# Fitting a helical minibinder to a phage gp6-like head-tail connector protein

This site on the phage gp6-like head-tail connector protein poses a problem of mixed chemistry. Its helices present leucine and phenylalanine among charged and polar groups, while its loops offer histidine, isoleucine and glycine-rich backbone. A binder has to cover the nonpolar surfaces while leaving the polar groups a partner or access to water.

Target sequence: MEETKQFHPLLAVFKERMKIFHDAEDGNLSRMLTSSEKAILDLTGAFDLSDSRTEELVLERARYLYNDQVEFFFTNFQGELLELSLQNHPIGGKEC

Starting minibinder, 68 residues: SLKELEKSLKYSQDHVASLEKKVEEIEAKKRPSKEEKAEKEMYKIVIAALKIVIEILKEKIEEAKANN

Predicted complex (target, then binder):
Amino acid sequence: MEETKQFHPLLAVFKERMKIFHDAEDGNLSRMLTSSEKAILDLTGAFDLSDSRTEELVLERARYLYNDQVEFFFTNFQGELLELSLQNHPIGGKEC
Amino acid sequence: SLKELEKSLKYSQDHVASLEKKVEEIEAKKRPSKEEKAEKEMYKIVIAALKIVIEILKEKIEEAKANN
Repeated sequence: MEETKQFHPLLAVFKERMKIFHDAEDGNLSRMLTSSEKAILDLTGAFDLSDSRTEELVLERARYLYNDQVEFFFTNFQGELLELSLQNHPIGGKEC
Repeated sequence: SLKELEKSLKYSQDHVASLEKKVEEIEAKKRPSKEEKAEKEMYKIVIAALKIVIEILKEKIEEAKANN
């Protein structure tokens, strides 16, 4: 039986972006991605990560968190976060 | 359609309530972290924008009802 470890689906992509080539931090990195996903979905109202803009924000928040700079994430991505939030709450129900 | 507008209104109202709860949780802390302070400011920005969306949805719903 293979050991089942429930890591965040973006772990491989995140490690590639951060140039992390070992598995020693996989649990910690997965927790950072899970925390970042929850924060972005809670803020923007997005339902999942199928929208690439939502996925990118999760990856960026995780990167800032990994570098101990997450307080700057919100300032640096304020416009993107607001835009995505408004698009998830369209006035007519059919705008992008 | 009226059903779509009412669904959008409830969804937006529920989201605002969720964000307001998060702001309250942070404001109850004696020493919020720098992350929490920045997060709170972002929540407030989104809440303000969504309250405008909610008012517009309410107007559209009333217009749809008047056209029946």

All structures and binding effects here are computational predictions, with no experimental measurement behind them. Each design is made from the current lead, initially the starting sequence.

## Design 1: M42→F

Due to M42→F, the predicted interaction is severely undermined. In the binder's second helix, M42 nestles among target L43, F74, Q78, L81 and L82. With phenylalanine there, no reliable bound arrangement emerges. Both residues are hydrophobic, so shape is the likely difficulty: a rigid ring may not fit where a flexible chain does.

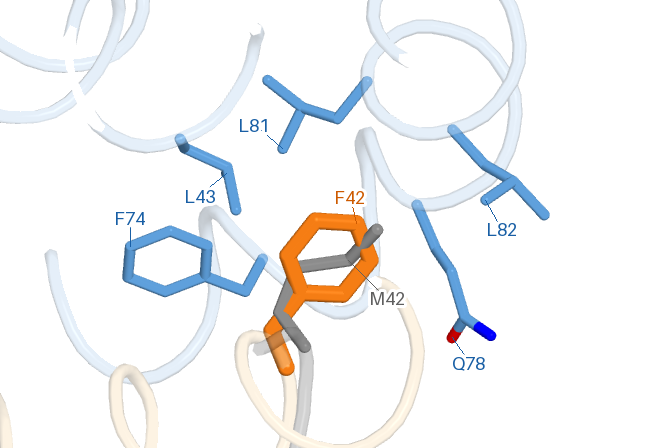
M42→F beside target L43, F74, Q78, L81 and L82, with the old side chain gray, the new one orange and target residues blue. Here and below, any dashes link polar atoms that lie close in one sampled model; the text follows the consensus of the predictions, so the two can differ.

## Design 2: A38→M and V53→L

A38→M and V53→L, applied together, yield a binder predicted to hold the target more loosely. Both enlarge second-helix side chains. Methionine meets the same target E71 and F74 as alanine, while leucine rests against target H89 and I91, which valine only grazes. The added contact does not explain the loss, and neither mutation can be blamed alone.

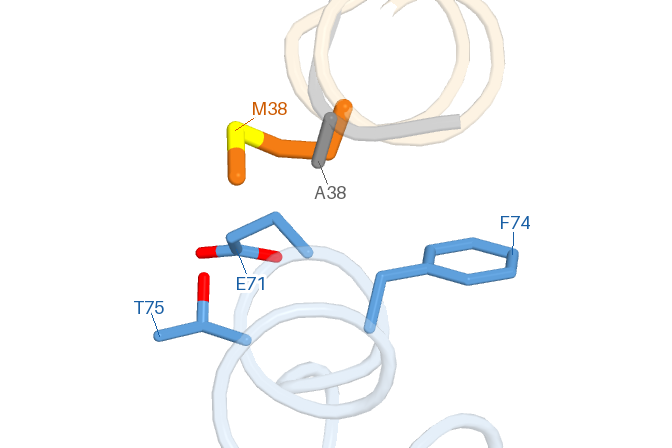
A38→M beside target E71, F74 and T75.

## Design 3: M42→K

Introducing M42→K is expected to lower binding sharply. The binder can no longer be placed on the target with confidence. Lysine is long and flexible like methionine, but burying its charge among target L43, F74, L81 and L82 probably costs too much in lost hydration.

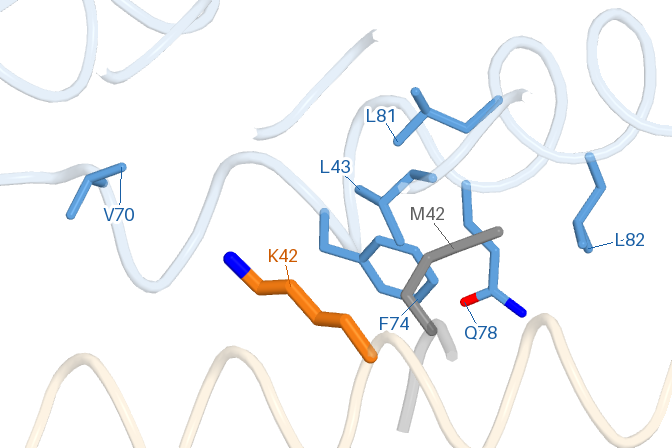
M42→K beside target L43, V70, F74, Q78, L81 and L82.

## Design 4: E35→I and V46→L

The binder bearing E35→I and V46→L is modelled to engage the target less tightly than the current lead does. On the second helix, isoleucine keeps glutamate's contact with target V70 but forfeits its salt bridge to R61. Leucine retains target L43 and trades S85 for L82, which binder M42 and I45 cease to contact. The missing charge pair, the disturbed packing or both could be responsible.

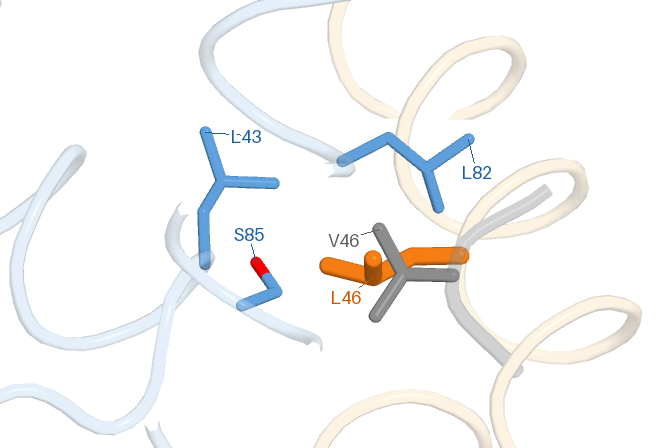
V46→L beside target L43, L82 and S85.

## Design 5: S8→N

Carrying S8→N, the binder forms a computed interaction stronger than that of the current lead. This first-helix serine skims target P90 and G93, and asparagine only brushes P90, I91 and G92. Binder Y11 meanwhile loses its hydrogen bond to the target's G45 backbone and its packing against H89, and binder H15 loses its bond to the target's D42 backbone. An amide could suit exposed loop backbone, but these contacts do not explain the gain. S8→N is carried forward.

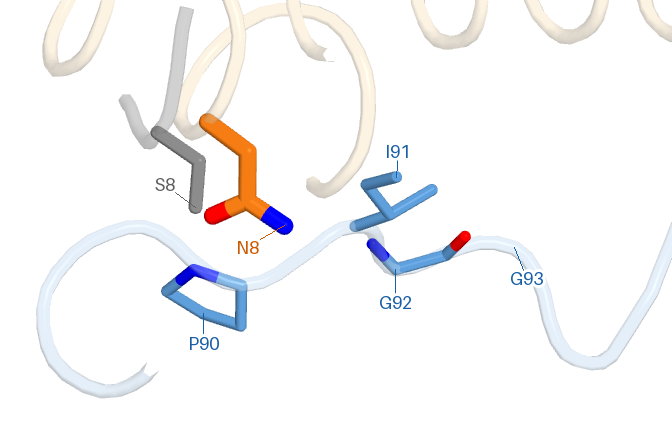
S8→N beside target P90, I91, G92 and G93.

## Design 6: K60→P

The reading on K60→P is a predicted loss in affinity. Lysine, late in the second helix, lies against target I91, whereas proline makes no lasting contact. Lacking a backbone NH, proline may also distort the helix. Binder Y11 regains target G45 and H89 and adds F47, yet the current lead stands.

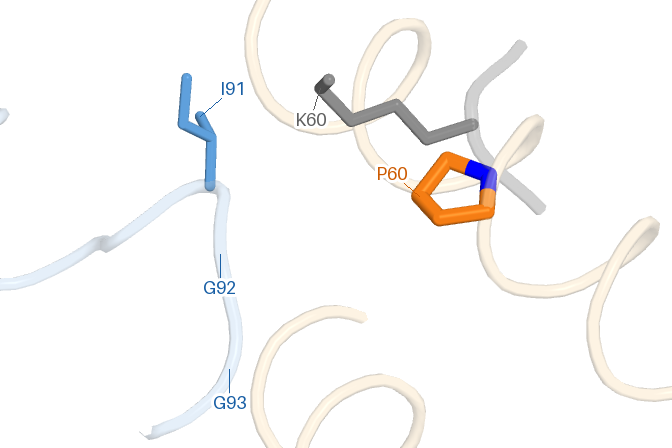
K60→P beside target I91, G92 and G93.

## Design 7: N8→Y and I45→F

Due to N8→Y and I45→F, the modelled interaction is weakened. Tyrosine settles onto target P90 and G92, which asparagine touches only lightly. On the second helix, phenylalanine keeps isoleucine's partners, target Q78 and L82. Either ring may fit awkwardly, but the contacts reveal no clear cause.

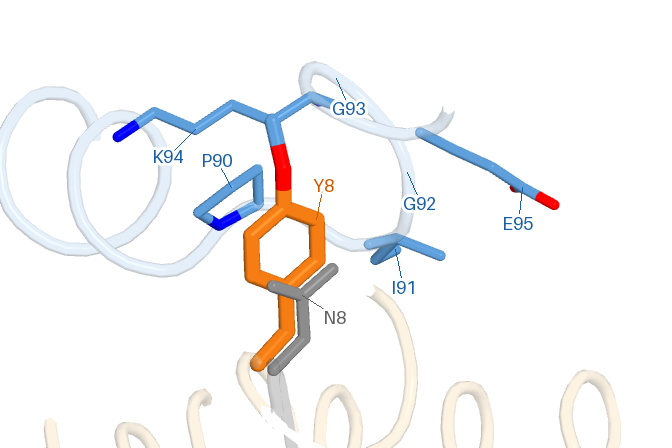
N8→Y beside the target segment from P90 to E95.

## Design 8: E39→D

E39→D, applied to the current lead, yields a looser binder in the prediction. This second-helix glutamate both pairs with target R61 and leans on F74. Aspartate, one methylene shorter, keeps the salt bridge but loses the ring, and binder A38 loses target E71. Preserving the charge appears insufficient, which suggests that packing against target F74 matters.

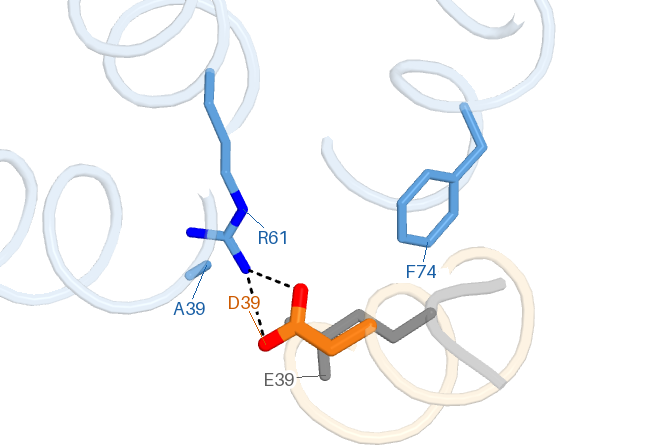
E39→D beside target A39, R61 and F74.

## Design 9: S12→E and A38→Q

Introducing S12→E and A38→Q is predicted to lower binding greatly. In the first helix, glutamate makes fuller contact with target H89 than serine does. Glutamine exchanges alanine's packing against target E71 and F74 for a hydrogen bond to T75. Farther along, binder L50 loses target H89, and binder I56 and L57 both lose target I91. The two larger polar side chains may shift the binder against the loop, though their effects cannot be separated.

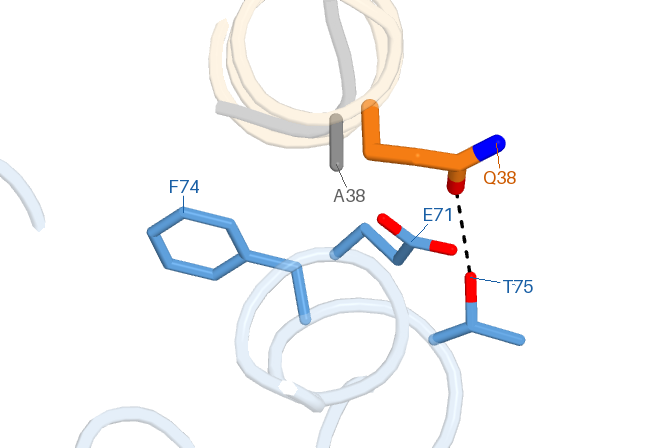
A38→Q beside target E71, F74 and T75.

## Design 10: M42→L

The binder bearing M42→L is expected to engage the target less tightly than the current lead does. Leucine preserves contact with target L43, F74, Q78 and L81 but misses L82. The penalty is milder than with phenylalanine or lysine, consistent with a pocket that prefers a side chain at once nonpolar, slender and long.

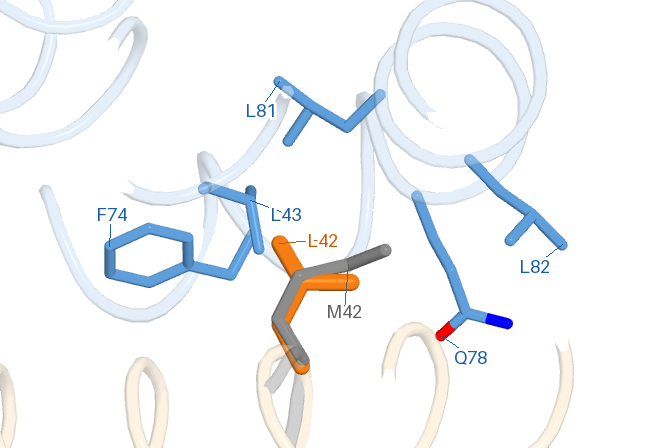
M42→L beside target L43, F74, Q78, L81 and L82.

## Design 11: S12→N

Carrying S12→N, the binder forms a predicted interaction weaker than that of the current lead. Asparagine presses against target H89, which serine scarcely reaches in the current lead, and binder Y11 recovers target G45 and H89. These gains leave the loss unexplained, although space beside the histidine may favor a small residue.

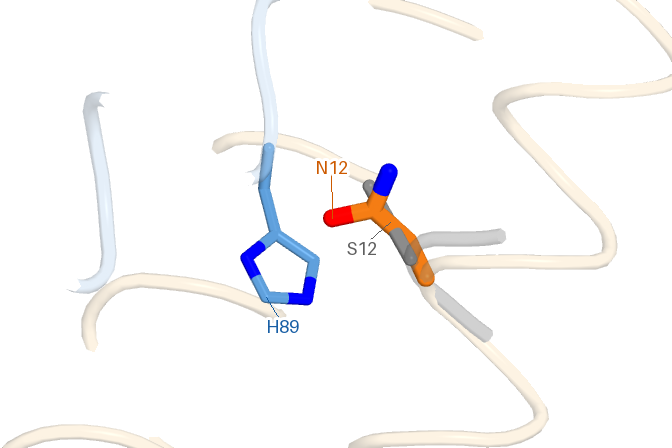
S12→N beside target H89.

## Design 12: L57→F

For L57→F, the computed verdict is a loss in affinity. Both side chains meet target I91 from the second helix, and binder Y11 picks up target G45, F47 and H89. No lost contact accounts for the result. Leucine may simply complement the branched isoleucine better than a flat ring does.

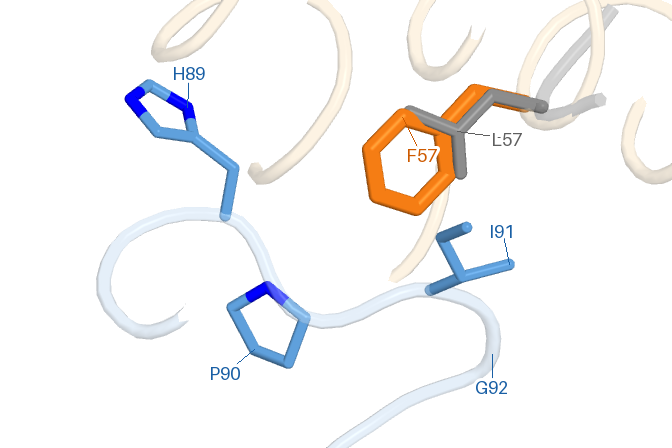
L57→F beside target H89, P90, I91 and G92.

## Design 13: L50→Y

Due to L50→Y, the predicted interaction is badly undermined. Leucine, midway along the second helix, rests on target H89. Tyrosine keeps that partner, adds L86 and hydrogen-bonds to the target's S85 backbone. However, binder H15 no longer packs against target H89, nor binder K60 against target I91. Making room for the phenol plausibly disturbs the surrounding fit.

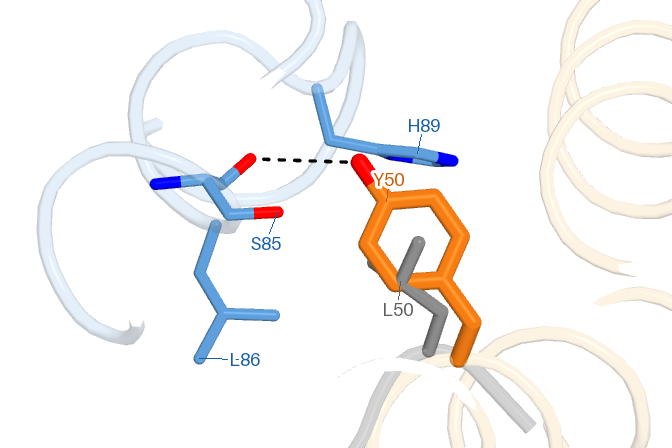
L50→Y beside target S85, L86 and H89.

## Design 14: Q13→E and M42→L

Q13→E and M42→L, applied together, yield a binder modelled as looser. First-helix position 13 has no persistent target contact with either side chain, while leucine again falls short of target L82. Since M42→L is unfavorable alone, it probably accounts for the loss, and the added charge offers no rescue.

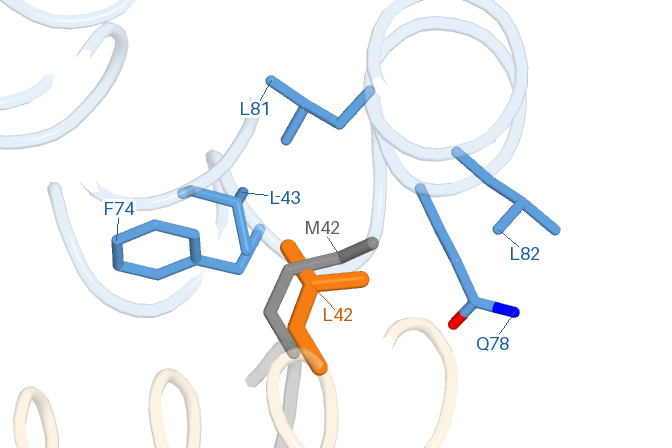
M42→L amid target L43, F74, Q78, L81 and L82.

## Design 15: E4→A and K34→G

Introducing E4→A and K34→G is expected to raise binding. In the first helix, alanine sits against target G93, where glutamate has no stable contact. In the second, glycine gives up lysine's salt bridge and nearly all its contact with target E71, and binder A38 leaves target E71 and F74. Binder Y11 gains target G45, F47 and H89, but it also does so in unfavorable designs. A closer fit to the loop may outweigh the losses, though neither mutation can claim the credit alone. Both are carried forward with S8→N.

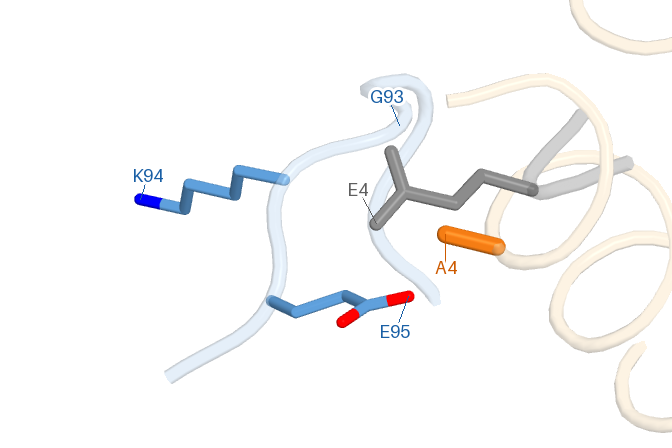
E4→A beside target G93, K94 and E95.

## Design 16: Y43→F

The binder bearing Y43→F is predicted to engage the target about as tightly as the current lead does. Either ring packs from the second helix against target L43, suggesting that the hydroxyl contributes little. The current lead keeps its tyrosine.

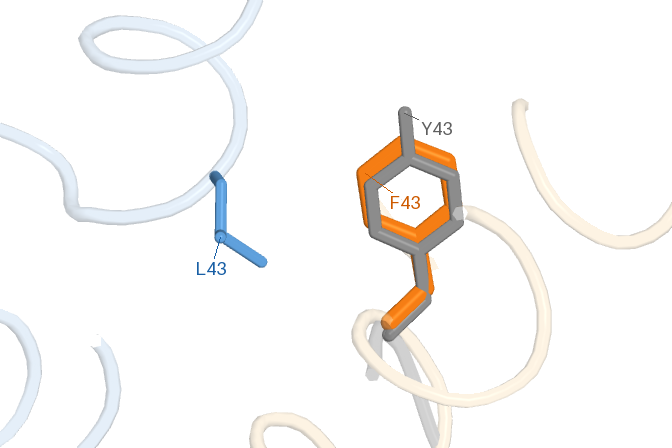
Y43→F beside target L43.

## Design 17: E39→A

Carrying E39→A, the binder forms a modelled interaction stronger than that of the current lead. Alanine surrenders the salt bridge to target R61 but stays against F74, and binder H15 regains its hydrogen bond to the target's D42 backbone. This is the converse of E39→D, which keeps the charge and loses the ring. Because binder E35 also pairs with target R61, a second carboxylate may not repay the cost of shedding water. E39→A joins the current lead.

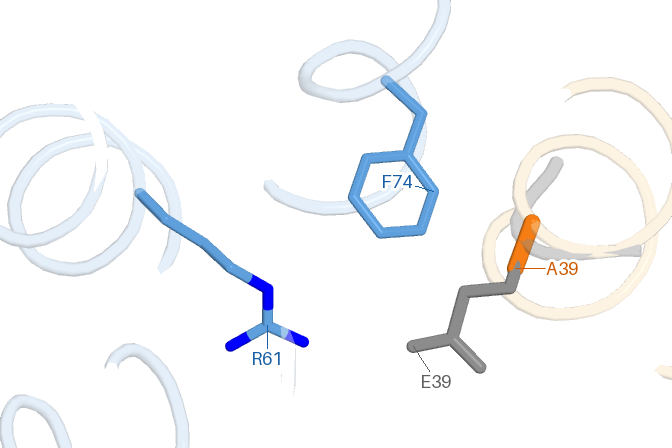
E39→A beside target R61 and F74.

## Design 18: L50→P

The reading on L50→P is a large predicted loss in affinity. Proline still touches target H89, but contacts shift elsewhere: binder H15 loses its hydrogen bond to the target's L43 backbone, for example, while binder S12 gains one to target H89. A mid-helix proline probably bends or destabilizes the scaffold, and the mutation is not kept.

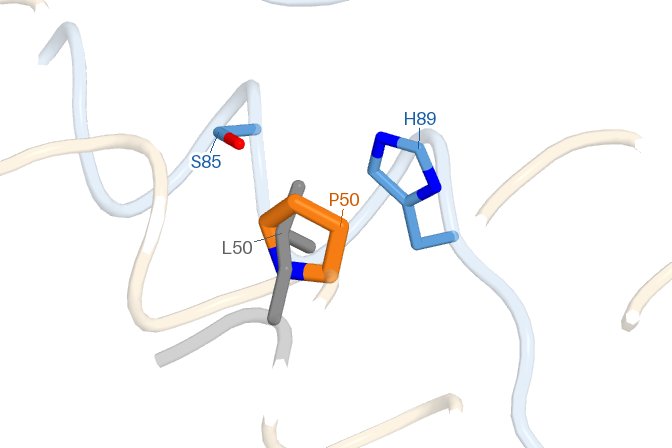
L50→P beside target S85 and H89.

## The final design

The best overall is design 17, which combines E4→A, S8→N, K34→G and E39→A. It is predicted to bind far better than the start, with a confidently modelled interface.

Final sequence: SLKALEKNLKYSQDHVASLEKKVEEIEAKKRPSGEEKAAKEMYKIVIAALKIVIEILKEKIEEAKANN

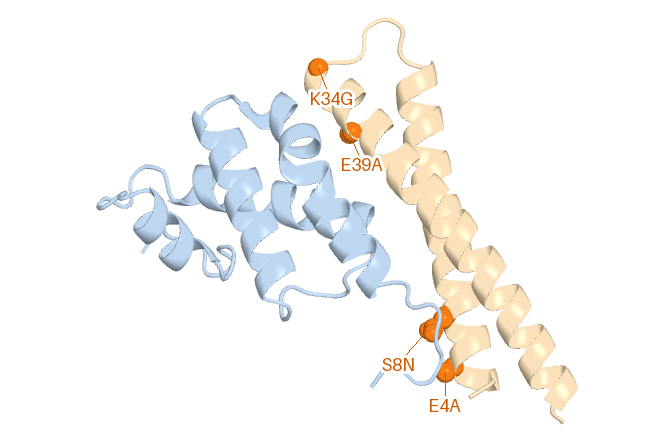
The final complex, with the target pale blue, the binder pale orange and side chains that differ from the start as orange spheres.

## What this target wants from a binder

The predictions favor a nonpolar stripe along the binder's second helix, anchored by M42 among target L43, F74, Q78, L81 and L82. Binder I45 and V46 flank it, with either tyrosine or phenylalanine at position 43. Leucines at binder positions 50 and 57 suit target H89 and I91, with binder V53, I56 and K60 also covering that loop. Position 39 does best with alanine against target F74, leaving binder E35 to pair with target R61.

The first helix supplies polar partners. In the final model, binder N8, Y11 and H15 hydrogen-bond to target backbone at G92, G45 and D42/L43 respectively, and binder K22 pairs with target D42. Serine is favored at binder position 12, and alanine at 4 and glycine at 34 are favored as a pair.

The predictions disfavor a ring, a positive charge or leucine's branch at binder position 42, aromatic replacements at 50 and 57, aspartate at 39, and proline at 50 or 60. Across this site, they appear to reward close fit more than added bulk or extra salt bridges.